# Tuning a minibinder against Hydra diamine acetyltransferase 2

The target, diamine acetyltransferase 2 from Hydra vulgaris: MNYDKYIYWNMKSIQIRHAGINDCDGVIDMIKELAIFQNFGSSEITNTSNILIRDGFGSGEKWFQIFVAEANKKENEEEKMLVGFVLFFRSYSSWNGRILRIDDIYVKPEFRGNGVGTKLLKEVAKEAIKENCVRIHWNVLDWNENAKKFYEKCGAKVESDWQMWVLKGESLQNFVKS

The starting binder, 73 residues long: MVIIAVYEEDDVDDPELLAELRRENKGLETVEDVEAALRELKAKGVDITDEDIERILSDVRSLGKILVRIRFV

Backbone model:
């Protein structure tokens, strides 16, 4: 058993902040951890730290934003560790206007149940209000009842009338050629 | 690994989290209760020093009504 170490935190010491370039390696690691939790192989993740930097932190159009949750590694150390993140982006409803869409929200297993997920979601909600968005959207895997219950407690409701359709890979390439 | 989380009760906005914390905080309502729990962790081989315990208790003393959660991971 691995009980010889401890982490102490005061809830006020958990910081939610915008990710910087130096966080991208840690965010990719957490994306891979989430994929494994969701029963996907980490090899299905083709995104990389360099691609995140290009698309979210470069000089061009930003395709997404990230908040990270950060904690101290040990008492009296200046070292920090990422314990969660949320990746989101601007979207649009032709009917209603601006939307923020969350692609991923994740909290490391050992930090779950302490309000970190709520803090991350609240930061996106604050951003949505600041930008005059009409709502926040995200998807939940069909089998993930714990996540559904969490989101229902937050006041979210499922919209089951729509299906997400995908055209990808060779089918996308062939469609353009035909 | 052992995770020791300290909350100030008035800062906990999520009612369900608050209810969970209150259930888990039974027997951890005083500074003396928290000290006894931390010393038990040390006795069980957790790498927590007397100095660490005093720093945590200093936080506990400095907050208003507190809730403490100890989780084994």
């Amino acid at each position: 058993m691995n009980y010889d170490k401890y982490i102490y935190w005061n809830m006020k010491s958990i910081q939610i902040r915008h990710a910087g370039i130096n966080d991208c390696d840690g965010v990719i690691d957490m994306i891979k951890e989430l994929a494994i939790f969701q029963n996907f192989g980490s090899s299905e993740i083709t995104n990389t730290s360099n691609i995140l930097i290009r698309d979210g932190f470069g000089s061009g159009e930003k395709w997404f934003q990230i908040f990270v949750a950060e904690a101290n590694k040990k008492e009296n150390e200046e070292e920090k560790m990422l314990v969660g993140f949320v990746l989101f982006f601007r979207s649009y409803s032709s009917w209603n206007g601006r939307i923020l869409r969350i692609d991923d929200i994740y909290v490391k297993p050992e930090f779950r149940g302490n309000g970190v997920g709520t803090k991350l979601l609240k930061e996106v909600a604050k951003e949505a209000i600041k930008e005059n968005c009409v709502r926040i959207h995200w998807n939940v895997l069909d089998w993930n009842e714990n996540a559904k219950k969490f989101y229902e407690k937050c006041g979210a409701k499922v919209e089951s009338d729509w299906q997400m359709w995908v055209l990808k890979g060779e089918s996308l390439q062939n469609f353009v050629k035909s | 690994m052992v995770i020791i989380a300290v909350y100030e009760e008035d800062d906990v906005d999520d009612p369900e989290l608050l209810a969970e914390l209150r259930r888990e905080n039974k027997g951890l309502e005083t500074v003396e209760d928290v000290e006894a729990a931390l010393r038990e962790l040390k006795a069980k081989g957790v790498d927590i020093t007397d100095e660490d315990i005093e720093r945590i208790l200093s936080d506990v003393r400095s907050l208003g009504k507190i809730l403490v959660r100890i989780r084994f991971v």

The site centers on a target strand running from K5 to N10, with M11 and K12 just beyond it. Nearby lie the target's K74 and E75 and a loop spanning E110 to G115. The binder's first strand pairs with the target strand through backbone hydrogen bonds, while its third helix rests against target Y6 and Y8.

All structures here are modeled, and every verdict on binding is a prediction drawn from them rather than a measurement. Each step mutates the template, meaning the best binder so far.

## Step 1. I4→Y + R55→T

What happens with tyrosine in the binder's first strand and threonine in its third helix?

Result: The pair is predicted to destabilize the complex, and the template stays. Binder I4 normally hydrogen-bonds to the backbone of target I7 and W9 and packs against Y8, while binder R55 leans on target E75. The variant cannot be placed reliably. A ring may fit poorly at position 4, but neither mutation is tested alone here.

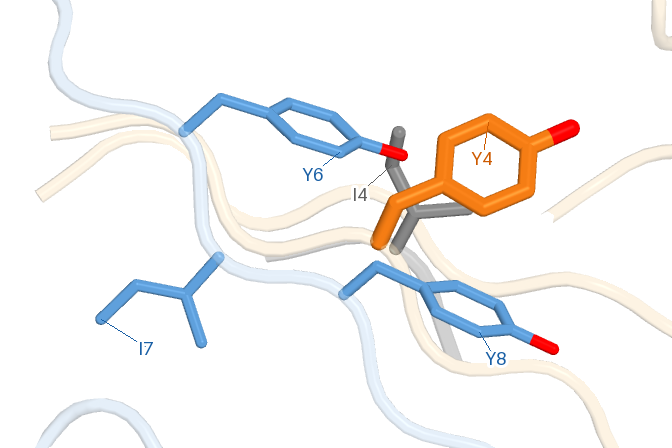
I4→Y near target Y6, I7 and Y8, with the old side chain gray, the new one orange and target residues blue. Each close-up shows one of several predicted models, with close polar atoms joined by dashes; the text counts only contacts that most of the models share.

## Step 2. M1→Y + R55→Q

How about an aromatic first residue and a neutral amide at position 55?

Result: The score is about level, so neither is kept. Binder Y1 retains methionine's contacts with target N2 and I7 and also reaches K5. Binder Q55 has no lasting partner, while binder D52 gains a salt bridge to target K74. These changes may offset each other or simply matter little.

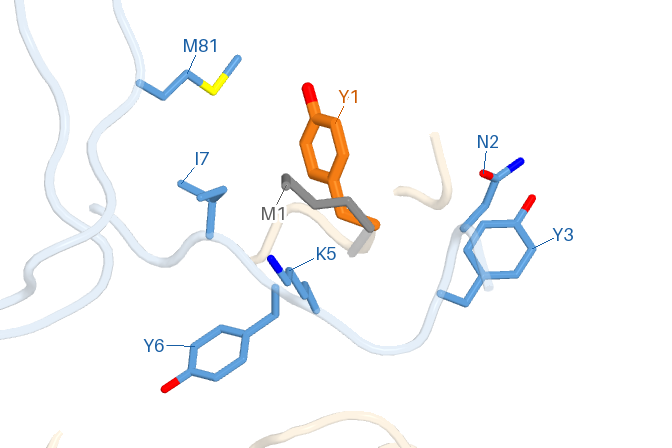
M1→Y near target N2, K5 and I7, with the old binder laid onto the new pose.

## Step 3. E8→D + V73→I

Does it matter if one side chain loses a carbon and another gains one?

Result: The pair is computed to be neutral and is not adopted. Binder D8 preserves the salt bridge to target K12, suggesting that either acid can reach it. Binder I73 gives up valine's contact with target E110 and only grazes N2 and Y3. Hydrogen bonds to the backbone of target R112 and N114 also vanish, at no evident net cost.

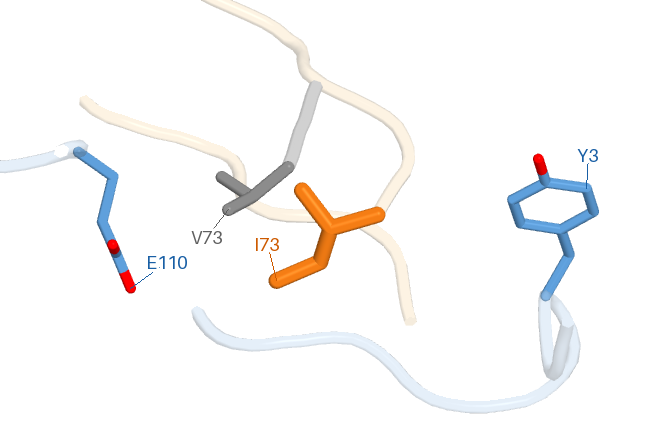
V73→I with target Y3 and E110.

## Step 4. R55→E + R69→A

Can the binder spare two arginines?

Result: Predicted stability hardly moves, and the template stands. Binder E55 trades contact with target E75 for a salt bridge to K74. In the second strand, binder A69 loses arginine's hydrogen bonds to target G113 and N114. The new charge pair might compensate, or those bonds might be worth little.

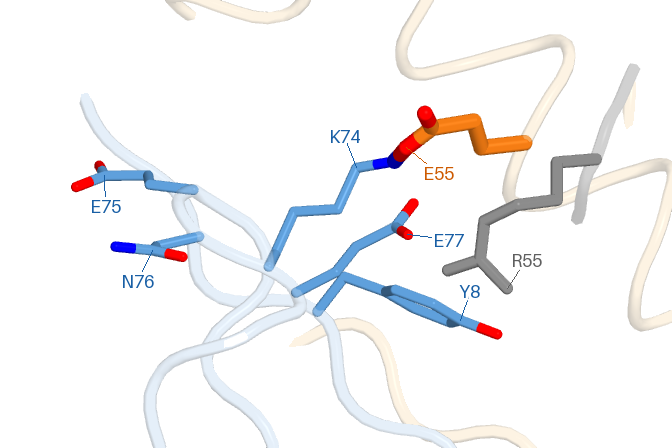
R55→E near target Y8, K74 and E75.

## Step 5. E8→R

What follows from reversing the charge at the end of the first strand?

Result: The variant is inferior by the score and is dropped. Binder E8 forms a salt bridge with target K12, and arginine would set two positive charges together. No dependable pose emerges, so repulsion is an inference, though it fits the tolerance for aspartate in step 3.

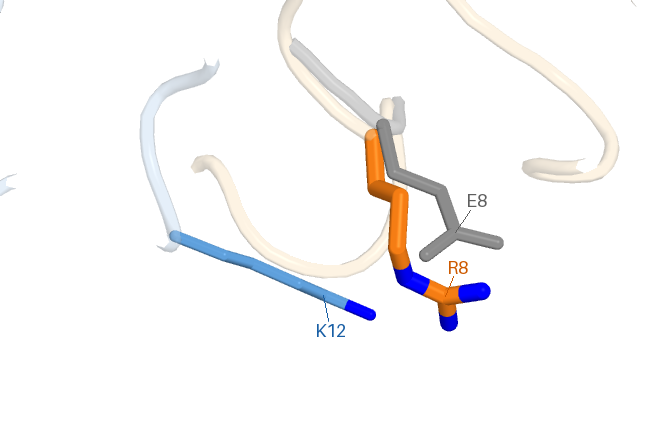
E8→R beside target K12, with the variant laid onto the earlier design's pose.

## Step 6. M1→F

What does phenylalanine do at the binder's N terminus?

Result: It is predicted to leave stability essentially unchanged, so methionine remains. Binder F1 lies against target K5 and I7, as tyrosine does, but lacks the backbone hydrogen bond to N2. This end of the strand appears to accept a ring without rewarding it.

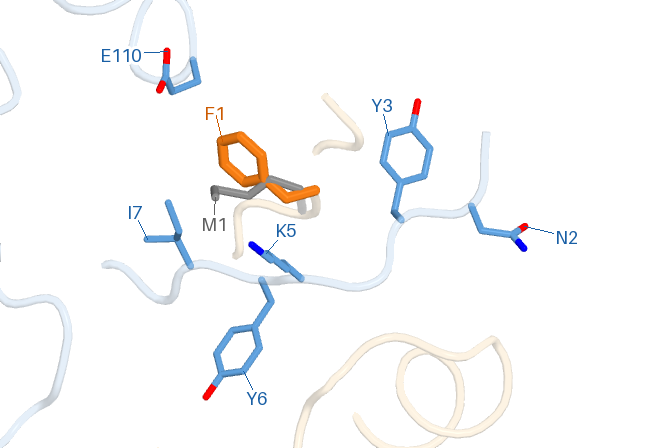
M1→F near target N2, K5 and I7.

## Step 7. D47→E

Does lengthening an acidic loop residue make a difference?

Result: The mutation is predicted to stabilize the complex, and the variant becomes the template. Binder E47 keeps the backbone hydrogen bond to target D4 and now packs against that residue, despite bringing like charges close. Elsewhere, binder M1 picks up target K5 and Y6, and binder L17 meets G113, while binder V73 leaves E110. The gain may come from this broader settling, since the local chemistry is mixed.

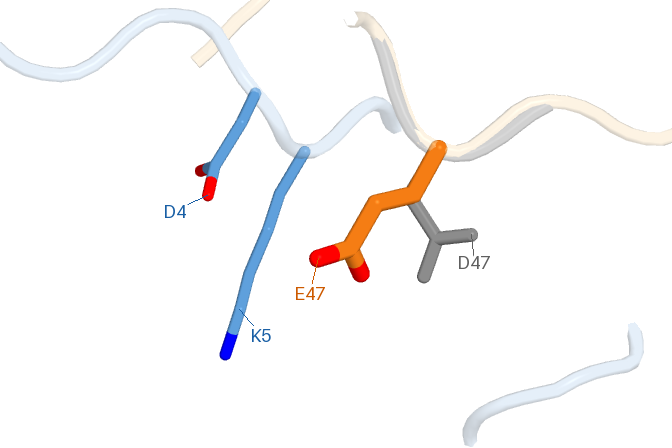
D47→E with target D4 and K5, the old binder laid onto the new pose.

## Step 8. A5→K + L17→F

What comes of lysine in the first strand and phenylalanine in the first helix?

Result: Together they are computed to be strongly favorable, and both enter the template. Binder A5 only brushes target W9 and M11, whereas K5 packs against both and hydrogen-bonds to the backbone of E110. Lysine suits such a spot, with a hydrocarbon stem for nonpolar neighbors and an amine for a carbonyl. Binder F17 touches target G113, as leucine does. The new contacts point toward lysine, but the credit belongs to the pair.

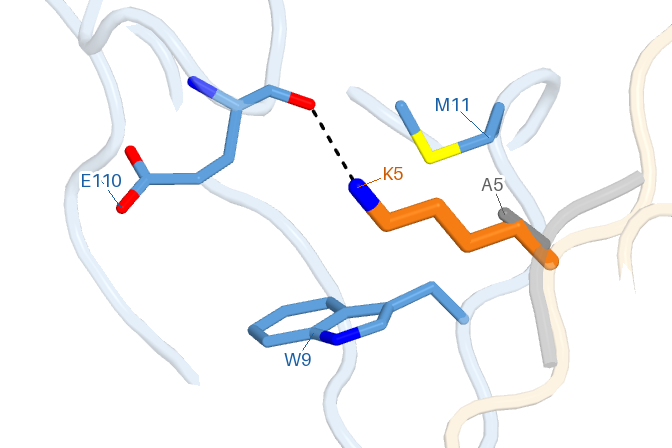
A5→K with target W9, M11 and E110.

## Step 9. E47→D

What if position 47 now returns to aspartate?

Result: The score barely changes, and E47 is retained. Binder D47 keeps the backbone bond to target D4, shedding both the packing and the close approach of like charges. Glutamate's earlier advantage therefore seems to depend on the surrounding design.

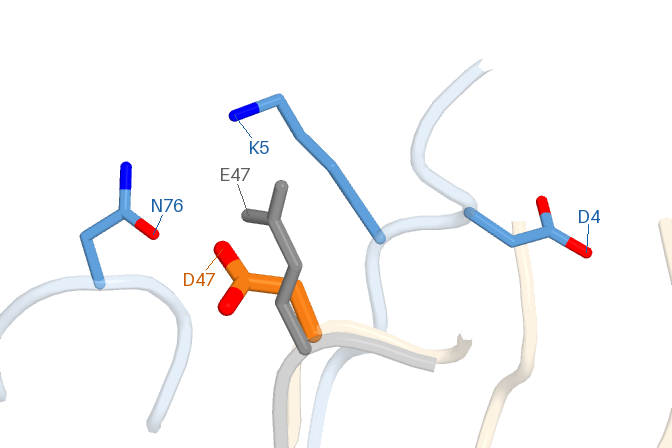
E47→D near target D4 and K5.

## Step 10. I3→L + D11→Y

How does the binder fare with leucine in the strand and tyrosine in the following loop?

Result: The combination is predicted to destabilize the complex greatly and is discarded. Binder L3 rests on target I7, which isoleucine scarcely reaches. Binder Y11 still contacts target K12 but cannot replace aspartate's salt bridge, and binder R55 moves near the like-charged target K74. The lost bridge is a plausible cause, although leucine, a weaker strand former, may contribute.

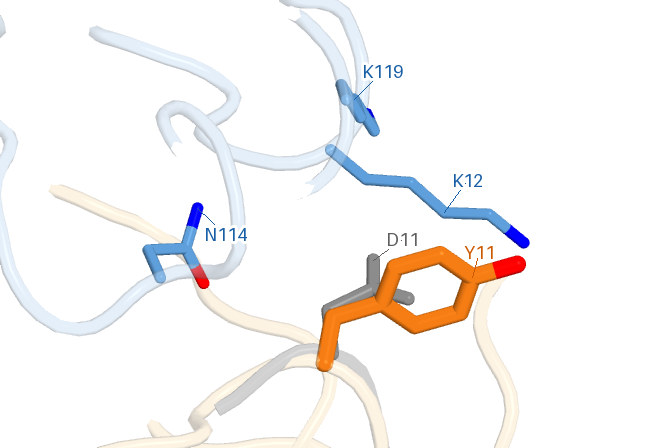
D11→Y near target K12, N114 and K119.

## Step 11. D59→A

What is the effect of trimming an aspartate in the third helix to alanine?

Result: This is computed to be highly unfavorable, and D59 stays. In the template it packs against target Y8 and N10 and hydrogen-bonds to both. Alanine's methyl group cannot make those bonds, and the variant has no trustworthy pose. The carboxylate probably helps fasten the helix to the target strand.

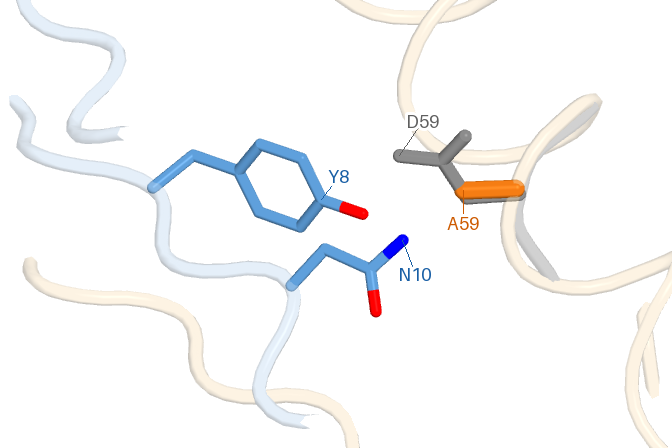
D59→A with target Y8 and N10, the variant laid onto the earlier design's pose.

## Step 12. D52→V

Can valine stand in for an aspartate earlier in that helix?

Result: By the score, valine is inferior, so the template holds. Binder V52 still packs against target Y6 but forfeits the hydrogen bond to it and the salt bridge to K74. Nonpolar contact alone seems insufficient here.

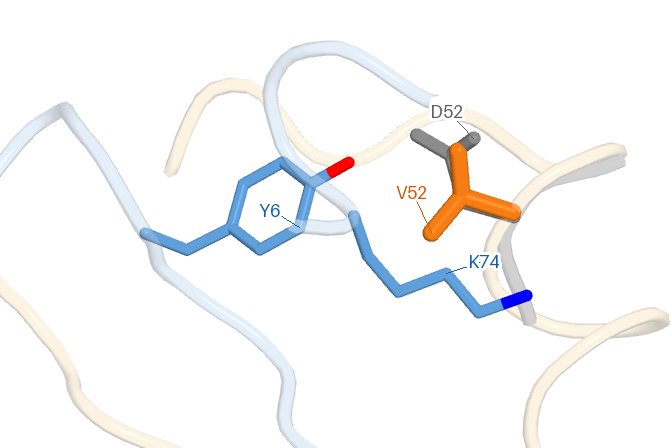
D52→V with target Y6 and K74.

## Step 13. D14→L

What about a hydrophobic residue in the loop before the first helix?

Result: A large destabilization is predicted, and leucine is not kept. Binder D14 hardly touches target G113, while L14 packs against it, so the contacts do not explain the loss. Aspartate may help shape the binder's own loop.

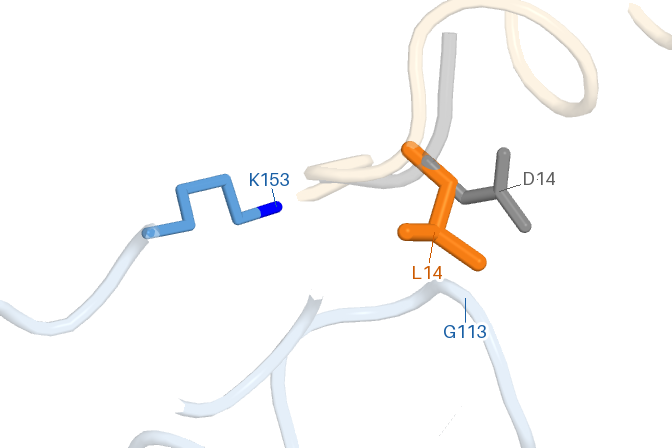
D14→L near target G113 and K153.

## Step 14. I4→F

How does phenylalanine behave in the middle of the first strand?

Result: It is computed to be unfavorable, and isoleucine remains. Binder F4 keeps the backbone bonds to target I7 and W9 and the contact with Y8, but binder D52 loses its salt bridge to target K74. The ring may disturb neighboring packing, which would also fit the tyrosine variant in step 1.

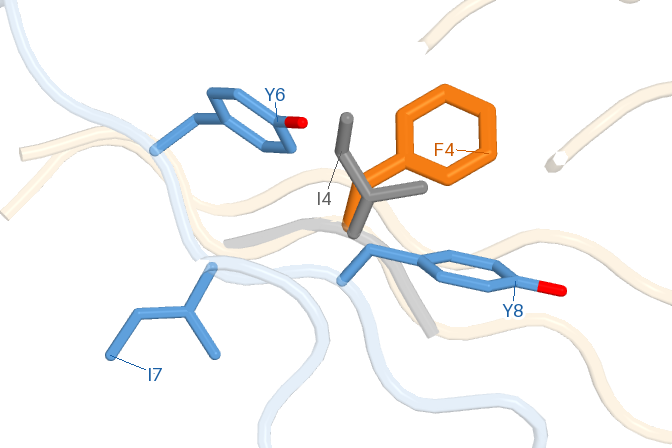
I4→F with target Y6, I7 and Y8.

## Step 15. K5→Q + Y7→V

What happens when two strand side chains become smaller?

Result: The variant is far inferior by the score and is set aside. In the template, binder K5 contacts target W9, M11 and E110, and binder Y7 covers M11 and N114. Shrinking both could leave target M11 poorly covered, but the modeled placement is too uncertain to confirm this, and the two effects cannot be separated.

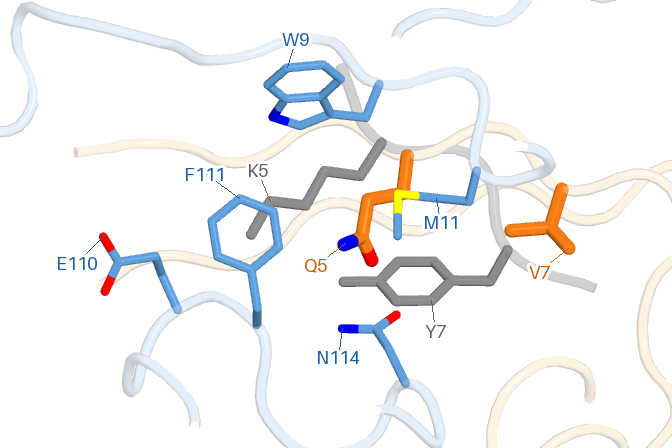
K5→Q + Y7→V near target W9, M11, E110 and N114.

## Step 16. P15→D

Does replacing proline with an acid at the start of the first helix matter?

Result: The change is computed to be about neutral and is not carried forward. Binder P15 only skims target K153, and D15 makes no steady contact with the target. An opposite charge nearby does not guarantee a salt bridge.

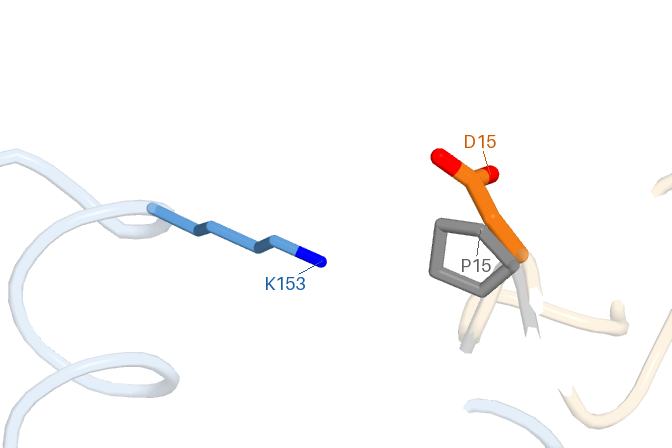
P15→D near target K153.

## What the target wants

The best design comes from step 8. It carries A5→K + L17→F + D47→E and is far superior to the start by the score.

Its sequence: MVIIKVYEEDDVDDPEFLAELRRENKGLETVEDVEAALRELKAKGVEITDEDIERILSDVRSLGKILVRIRFV

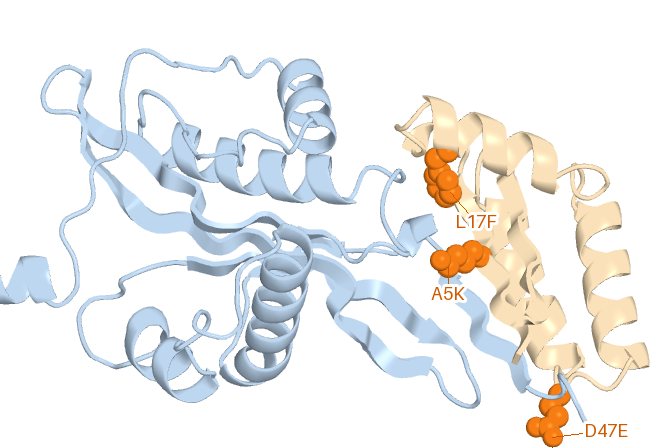
The whole final complex, with the target pale blue, the binder pale orange and side chains that differ from the start as orange spheres.

The predictions favor a paired strand, with binder V2, I4 and V6 hydrogen-bonding along the target backbone from K5 to M11. At binder position 4 they prefer isoleucine to an aromatic ring. They also favor long side chains over target W9 and M11, supplied by binder K5 and Y7, with F17 against target G113, although these three are tested only in paired mutations.

Around that strand, the models favor acids with specific partners: binder E8 and probably D11 for target K12, binder D52 for target Y6 and K74, and binder D59 for target Y8 and N10. Binder positions 1, 15, 55, 69 and 73 appear more forgiving, and either acid serves at 47 in the final design.

The predictions argue against a positive charge facing target K12, nonpolar replacements for binder D14, D52 or D59, and shrinking binder K5 and Y7 together.